Nanobody variants against a BolA family transcriptional regulator

How does a protein get a grip on a surface that offers mostly small side chains and exposed backbone, with a few hydrophobic groups and charges among them? That is the problem at this site on our target, a BolA family transcriptional regulator from Hyphomicrobiales. Every structure and binding effect here is predicted, and nothing has been measured.

Here is the target: MSLQSRIETKLTAAFSPERLVVVNESHLHAGHHPDIDGTGETHMRVRIVSSAFIGMSRIARHRAINEILKSEIDAGLHALAIEPAVPGETTRW

And here is the starting nanobody: QLQLVESGGGLVQAGGSMRLSCAASRNADFFSMGWHRQAPGKQRELVAKIVGENPIYADSVKGRFTISRDNTKNTVYLQMNSLKVEDTAVYYCAALSRSDGELYWGQGTQVTVSS

Modelled complex:
Amino acid sequence: MSLQSRIETKLTAAFSPERLVVVNESHLHAGHHPDIDGTGETHMRVRIVSSAFIGMSRIARHRAINEILKSEIDAGLHALAIEPAVPGETTRW
Amino acid sequence: QLQLVESGGGLVQAGGSMRLSCAASRNADFFSMGWHRQAPGKQRELVAKIVGENPIYADSVKGRFTISRDNTKNTVYLQMNSLKVEDTAVYYCAALSRSDGELYWGQGTQVTVSS
Repeated sequence: MSLQSRIETKLTAAFSPERLVVVNESHLHAGHHPDIDGTGETHMRVRIVSSAFIGMSRIARHRAINEILKSEIDAGLHALAIEPAVPGETTRW
Repeated sequence: QLQLVESGGGLVQAGGSMRLSCAASRNADFFSMGWHRQAPGKQRELVAKIVGENPIYADSVKGRFTISRDNTKNTVYLQMNSLKVEDTAVYYCAALSRSDGELYWGQGTQVTVSS
């Protein structure tokens, strides 16, 4: 199972989102580190809309998502960008 | 080993009510608990889930079903009102463990709504 698919599966199980987009951005970072050639799954972006976030601060939303993805982060994910929203909240994406 | 045990299923007439319960076999730190259902020939679908204190409902059950957790957070309940024949399914308890990140499933309980 790819890292992208594992992230999708875990976030769906945790938050039952109305919208979930997981983007592999590793190709944008080729050459930023000697071990990164842009072809792996090292840089991921998560865009997620869920009513589970109602009443949560932005910091709390980020903490909850990082908690769910702890094993993926600990396994060496180089960067994780998180864009969490409540249904109806304005997003930049 | 951690097990989820459902109870409360059975036969009920359309328009009736039923309450499902699901209890964990030991105290565990669950990120979420909820219910899915599977009708014959259909895929398993979310019915309701509670994440922290925030319930999430499938559109088909909003206003009719209510999910709640007890104060120990080891037991989840599904109150089902105004039941319809299309609510007939096996109902599965599901819980996501915070400590190991694994999704646990119960054995399922049959709910049959007769016209």

Numbering runs sequentially along each chain, without an antibody scheme. The site combines the target's helical residues A13, A14, F15, A52, E67 and I68 with its loop residues S16 and I54. All three binding loops of the nanobody, CDR1 to CDR3, touch it. Each round makes replacements in the best design so far, which we call the parent, and is judged against it.

Round 1. We begin in CDR2 with I56L, where the isoleucine rests against the target's S16 and A52. The variant is predicted to bind worse. No reliable pose emerges, but since the two side chains are isomers, the position of the branch probably matters. We keep isoleucine.

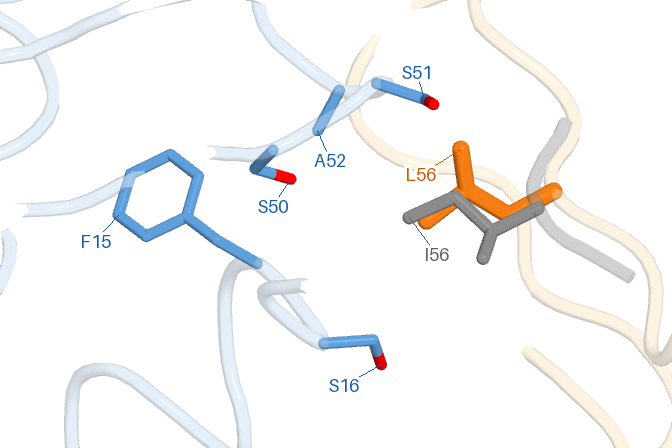
I56L near target S16, S51 and A52, with the old side chain gray, the new one orange and target residues blue. Throughout, dashed lines are the polar contacts of just the one model drawn; a bond that most other predictions lack is treated as absent in the text.

Round 2. S99R/E102R puts two arginines into CDR3, at positions with no steady hold on the target. Predicted affinity decreases, and the parent stays. The binder cannot be placed with confidence. The added positive charge may be unwelcome near the target's R6 and K10, though we cannot separate the two replacements.

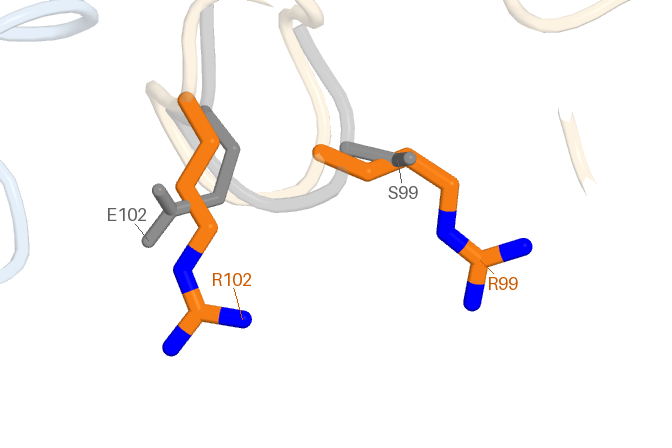
S99R/E102R laid onto the parent's pose, with no target residue close enough to draw.

Round 3. V51L lengthens a CDR2 side chain that sits against the target's A52. This is expected to hurt badly, so valine remains. With no dependable structure to inspect, we can only infer that the space is too tight for another carbon.

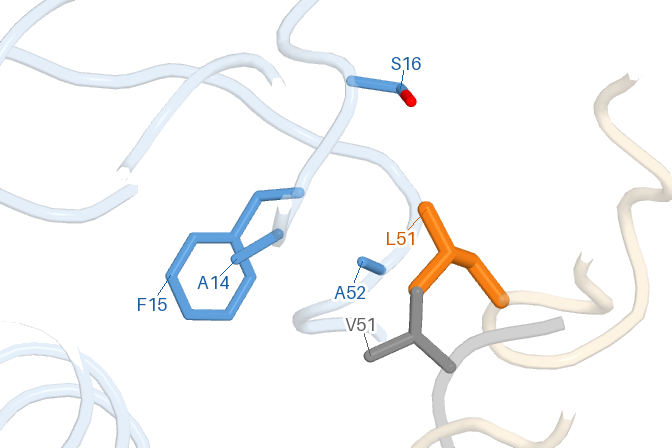
V51L beside target A14, F15, S16 and A52.

Round 4. In CDR3, L96M replaces a leucine that touches the target's A14. The change is predicted to be tolerated, with no clear gain, and is not carried forward. Methionine spreads across target K10, A13, A14 and I68, while binder E102 gains a salt bridge to target R6. Perhaps the cost of ordering a flexible chain offsets the wider contact.

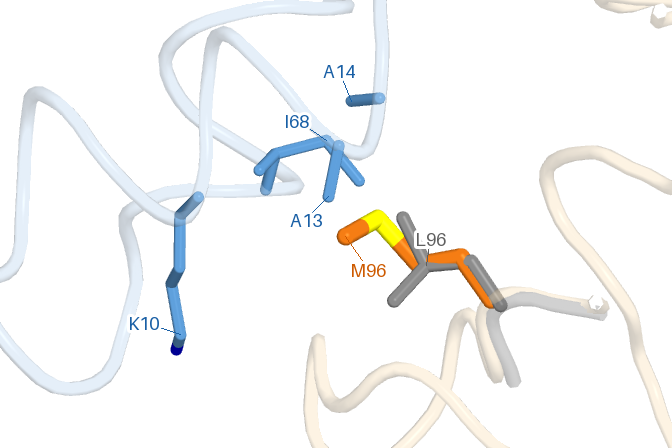
L96M with target K10, A13, A14 and I68.

Round 5. Nearby is R98H. The arginine lies against the target's E67 and forms a salt bridge with it. Histidine is predicted to be damaging, and we retain arginine. The new pose is uncertain, but a shorter, mostly neutral side chain would probably give up a charge pairing that is useful in this parent.

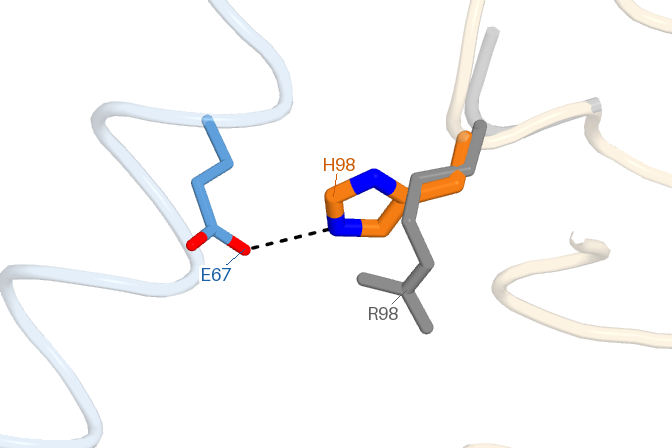
R98H and target E67.

Round 6. N54Y changes a CDR2 asparagine that touches target A52 and hydrogen-bonds to the backbone of target A52 and I54. Predicted affinity decreases sharply, leaving the parent in place. No convincing complex appears. A bulky ring presumably cannot reproduce the bonds that a small amide makes so close to the backbone.

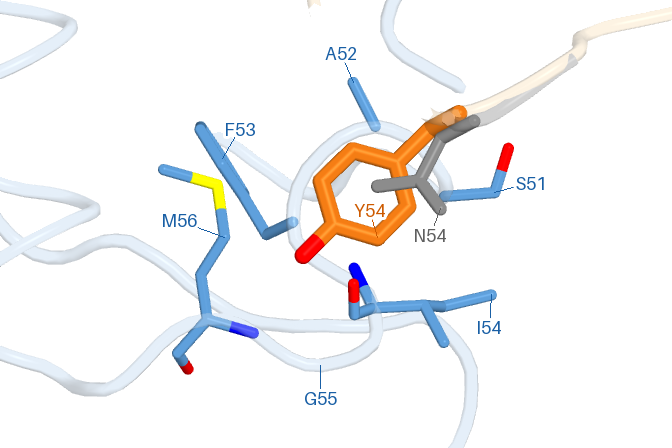
N54Y laid onto the parent's pose, beside target S51 through M56.

Round 7. L96F returns us to the leucine that touches target A14. This variant is predicted to bind far better and becomes the parent. Phenylalanine covers target K10, A13, A14 and I68. Binder S32 gains a hydrogen bond to the A14 backbone, binder L103 meets A13, and binder K49 settles against target S16 as I56 leaves it. Methionine reached the same residues as the ring, so reach alone is no explanation; a less flexible side chain may seat better.

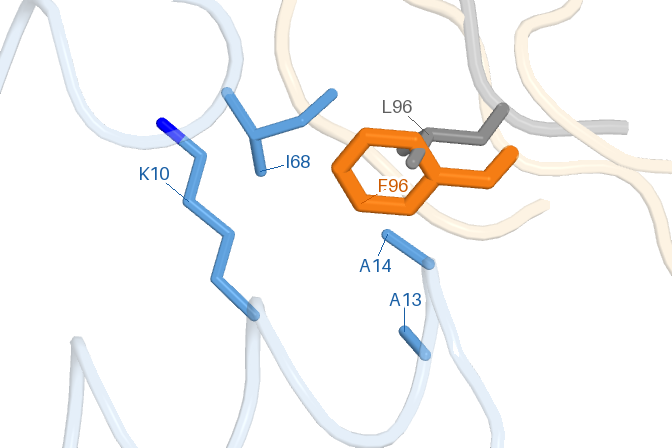
L96F with target K10, A13, A14 and I68.

Round 8. F31V/N54L alters two loops. In CDR1, F31 lies on target A14, F15 and I68, while N54 bonds to the backbone of target A52 and I54. The pair is predicted to be very damaging and is dropped. The binder adopts a different pose, with V31 on target F15 and S16, and L54 on target A64 and E67. Losing both ring and amide plausibly removes support for the original orientation.

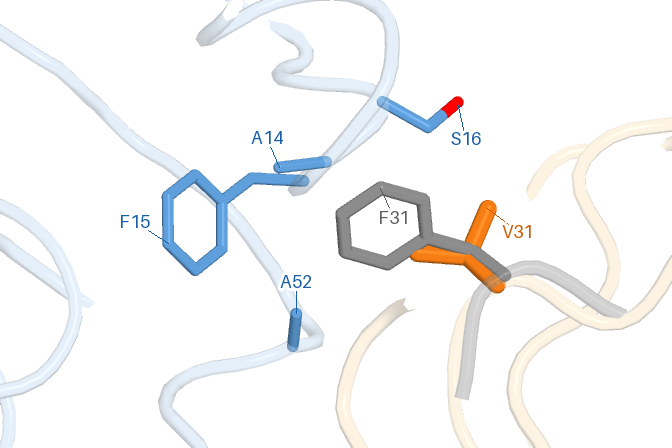
F31V with the parent laid onto the new pose, near target A14, F15, S16 and A52.

Round 9. N54Y comes up again, now alongside F96, with the asparagine still bonded to the backbone of target A52 and I54. It is expected to hurt severely here too, and N54 stays. Again there is no trustworthy pose, which suggests that the improved CDR3 cannot make up for disrupting CDR2.

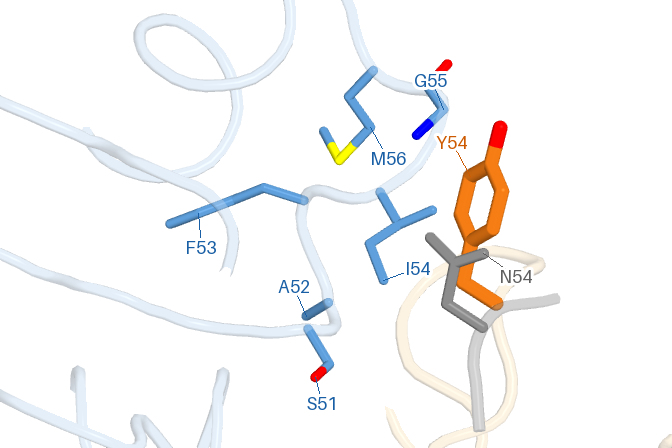
N54Y beside target S51, A52, F53 and I54.

Round 10. K49E reverses a charge in CDR2. The lysine hydrogen-bonds to the target's A13 backbone and to S16, which it also leans on. The variant is predicted to bind far worse, so we keep lysine. The pose changes, leaving E49 near the like charge of target E67. Lysine can donate hydrogen bonds to backbone carbonyls and glutamate cannot, which likely undoes the original arrangement.

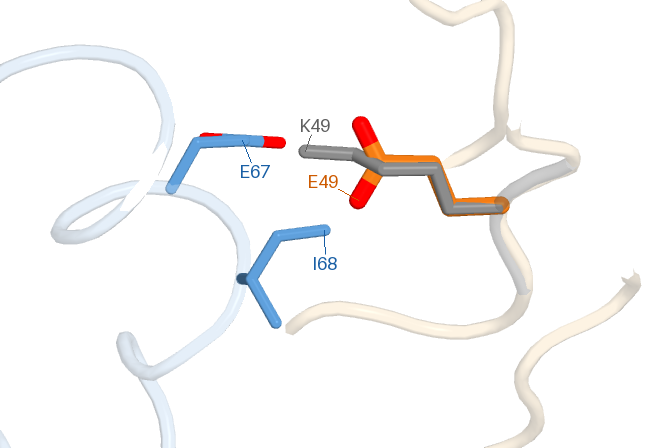
K49E with the parent laid onto the new pose, near target E67 and I68.

Round 11. F96V/R98N replaces both the ring on target K10, A13, A14 and I68 and the arginine paired with target E67. Predicted affinity is about unchanged, and the parent stands. Valine holds A13 and A14, while asparagine only grazes E67 and I68. Binder S32 loses its backbone bond, and K49 its packing on target S16. New contacts may compensate: binder F31 reaches target A64, D100 makes a backbone hydrogen bond with target K10, and E102 pairs with target R6.

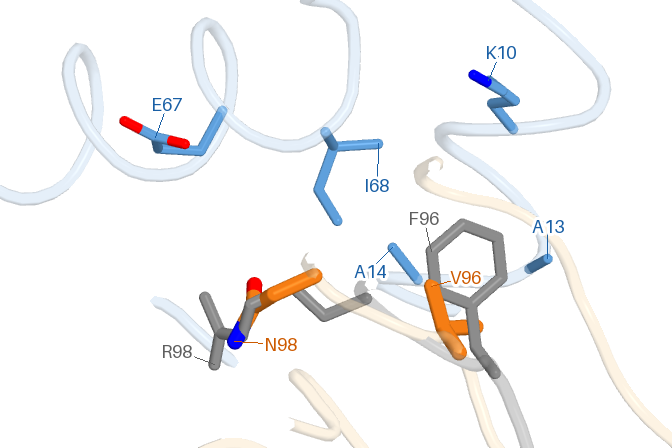
F96V/R98N with target K10, A13, A14, E67 and I68.

Round 12. F31L exchanges the CDR1 ring that lies on target A14, F15 and I68. Leucine is predicted to bind worse and is set aside. It touches the same residues, but binder S32 loses its bond to the A14 backbone. The broader ring may fill this patch better and help position its neighbor.

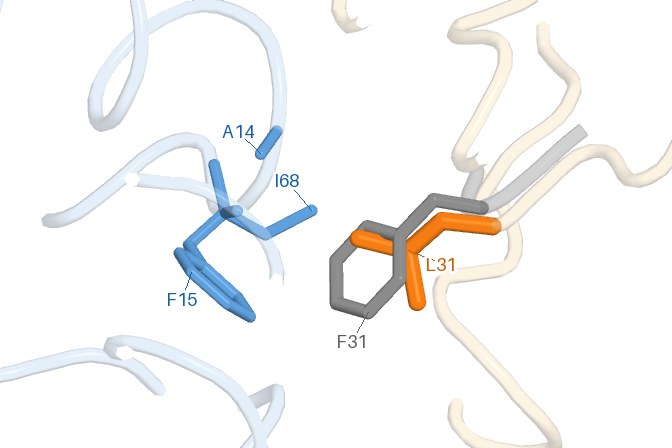
F31L against target A14, F15 and I68.

Round 13. Now take S97L/L103E in CDR3, where S97 has no lasting target contact and L103 touches target A13. The combination is predicted to be advantageous and gives us a new parent. L97 still makes no steady contact, E103 still touches A13, and binder F96 loses contact with target K10. These contacts do not explain the gain, and neither replacement can take the credit alone.

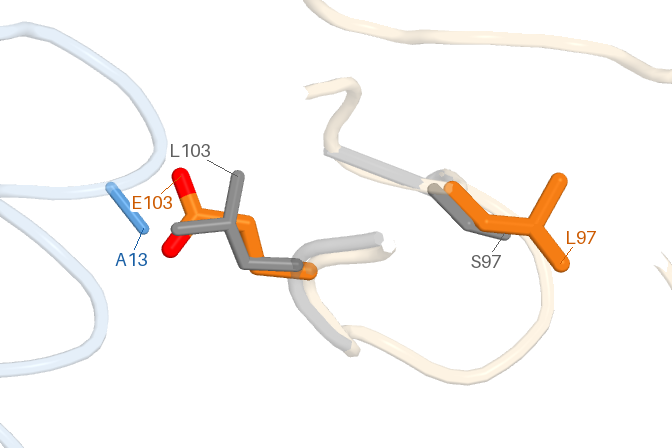
S97L/L103E and target A13.

Round 14. E103D shortens that new glutamate, which rests on target A13. Predicted affinity decreases, so glutamate is retained. Aspartate keeps the A13 contact and binder F96 regains target K10, but binder K49 loses a hydrogen bond that the parent makes to the target's T12 backbone. With charge unchanged, side-chain length is the likely difference.

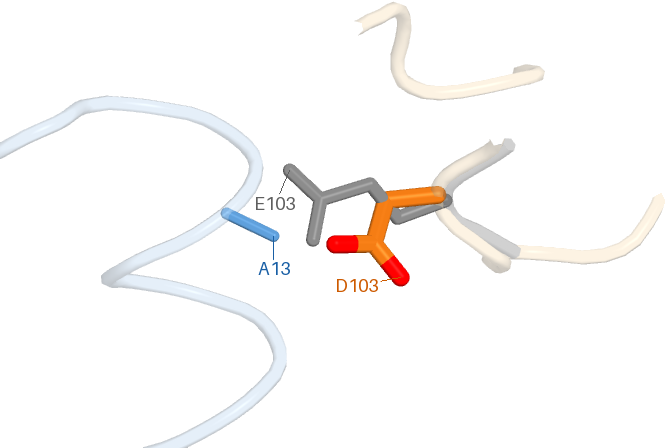
E103D and target A13.

Round 15. K49Y replaces the lysine, which by now bonds to the target's T12 and A13 backbone as well as to S16. This is predicted to be highly damaging, and the parent is unchanged. The complex has no well-defined pose. As with glutamate, the probable loss is an ammonium group able to serve several oxygens at once.

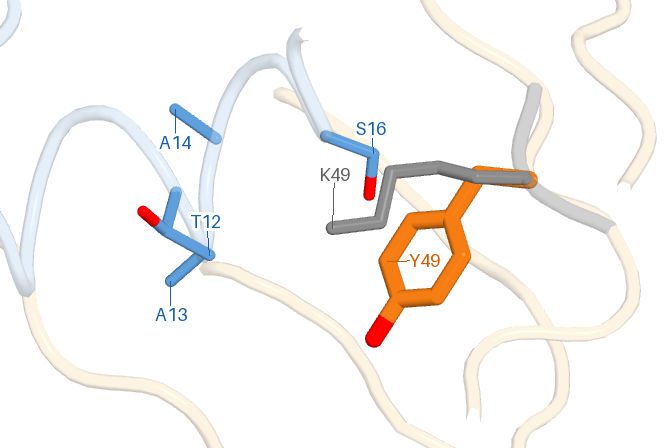
K49Y laid onto the parent's pose, near target T12, A13, A14 and S16.

Round 16. V51I adds a carbon to the valine on target A52 while preserving its branch point. The variant is predicted to bind much worse, and valine stays. Isoleucine touches target F15 as well as A52, and binder I56 reaches target S51. However, binder S32 and K49 lose their bonds to the backbone of target A14 and T12, respectively, and N54 no longer packs against A52. The extra bulk seems to wedge the surfaces apart, which would also fit the leucine result.

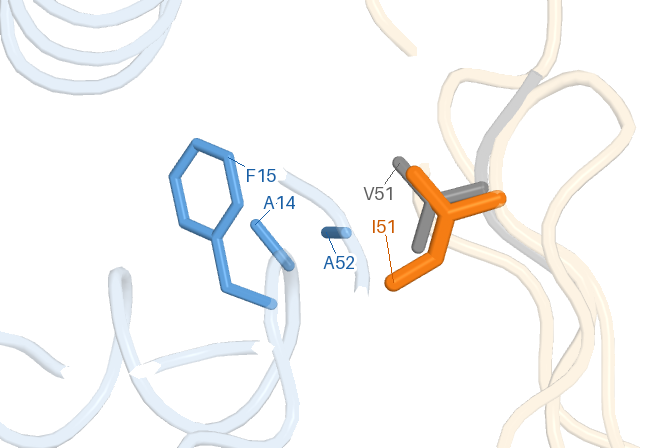
V51I beside target A14, F15 and A52.

Round 17. G101W puts the largest side chain in place of a CDR3 glycine that only brushes target K10. Predicted affinity increases, and this becomes the parent. Tryptophan lies against target K10, E67 and I68 and hydrogen-bonds to the E67 backbone. Binder S32 gains a bond to the target's A13 backbone, while V51 and I56 reach target F15 and S51, respectively. The indole probably fills free space, offering both a broad face and a hydrogen-bond donor.

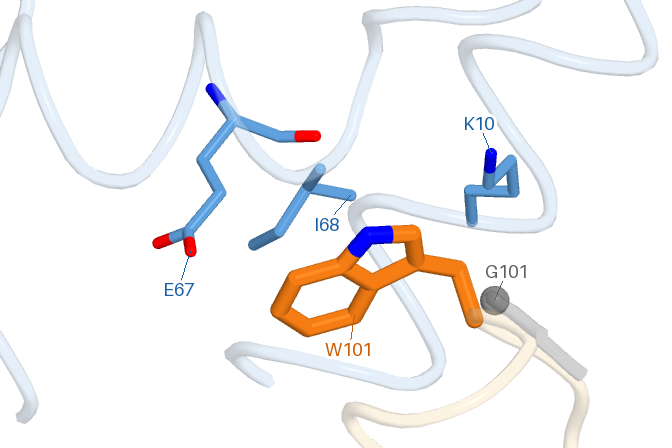
G101W with target K10, E67 and I68.

Round 18. Back in CDR2, I56Y replaces the isoleucine now resting on target S51 and A52. It is expected to hurt greatly and is not adopted. We have no secure pose to read, but taken with leucine, the result suggests a spot that is particular about side-chain shape.

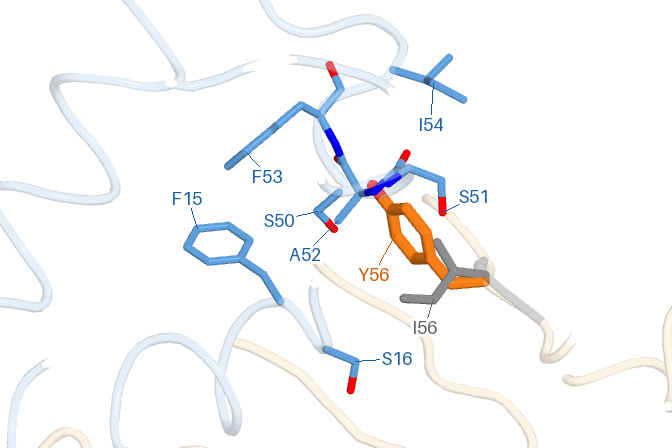
I56Y laid onto the parent's pose, near target F15, S16, S51 and A52.

Round 19. N54L/W101M replaces the asparagine bonded to the backbone of target S51, A52 and I54, along with the tryptophan on target K10, E67 and I68. Predicted affinity decreases steeply, and we keep the parent. The binder's position is unresolved. Neither new side chain can donate a hydrogen bond, a plausible cause, although we cannot apportion the loss.

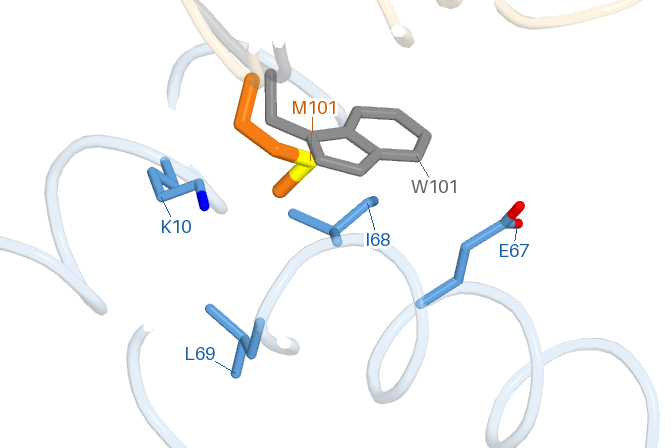
W101M laid onto the parent's pose, near target K10, E67, I68 and L69.

The best design overall is the parent from round 17, carrying L96F/S97L/G101W/L103E. It is predicted to bind far better than the start, with a confidently modelled interface.

Its sequence is: QLQLVESGGGLVQAGGSMRLSCAASRNADFFSMGWHRQAPGKQRELVAKIVGENPIYADSVKGRFTISRDNTKNTVYLQMNSLKVEDTAVYYCAAFLRSDWEEYWGQGTQVTVSS

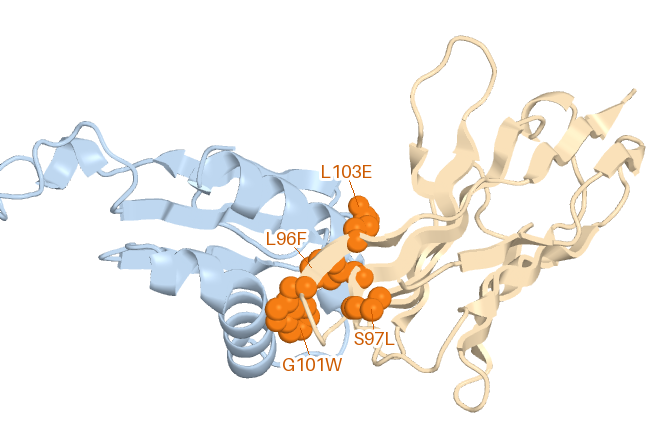
The whole final complex, with the target pale blue, the binder pale orange and the side chains that differ from the start as orange spheres.

So what does this target want from a binder? The predictions favor polar side chains that meet its exposed backbone: the binder's S32 at target A13 and A14, K49 at T12 and A13, and N54 at S51, A52 and I54. Around these they favor closely fitted hydrophobic groups, with the binder's V51 and I56 on target A52 and its framework residue L46 on target S16.

Over the target's helices, the predictions favor aromatic faces: binder F31 on A14, F15 and I68, F96 on K10, A13, A14 and I68, and W101 on K10, E67 and I68. The ring at 96 is not the only option, since valine is predicted to be tolerated together with R98N, and the R98 salt bridge is not among the final contacts. Binder L97 and E103 are favored as a pair, for reasons that remain unclear.

The predictions argue against adding bulk at binder position 51, reshaping 56, shrinking 31 or 103, giving up the donors at 49 and 54, or placing arginines at both 99 and 102. On this surface, extra packing is expected to help most when it leaves the hydrogen bonds to the target's backbone intact.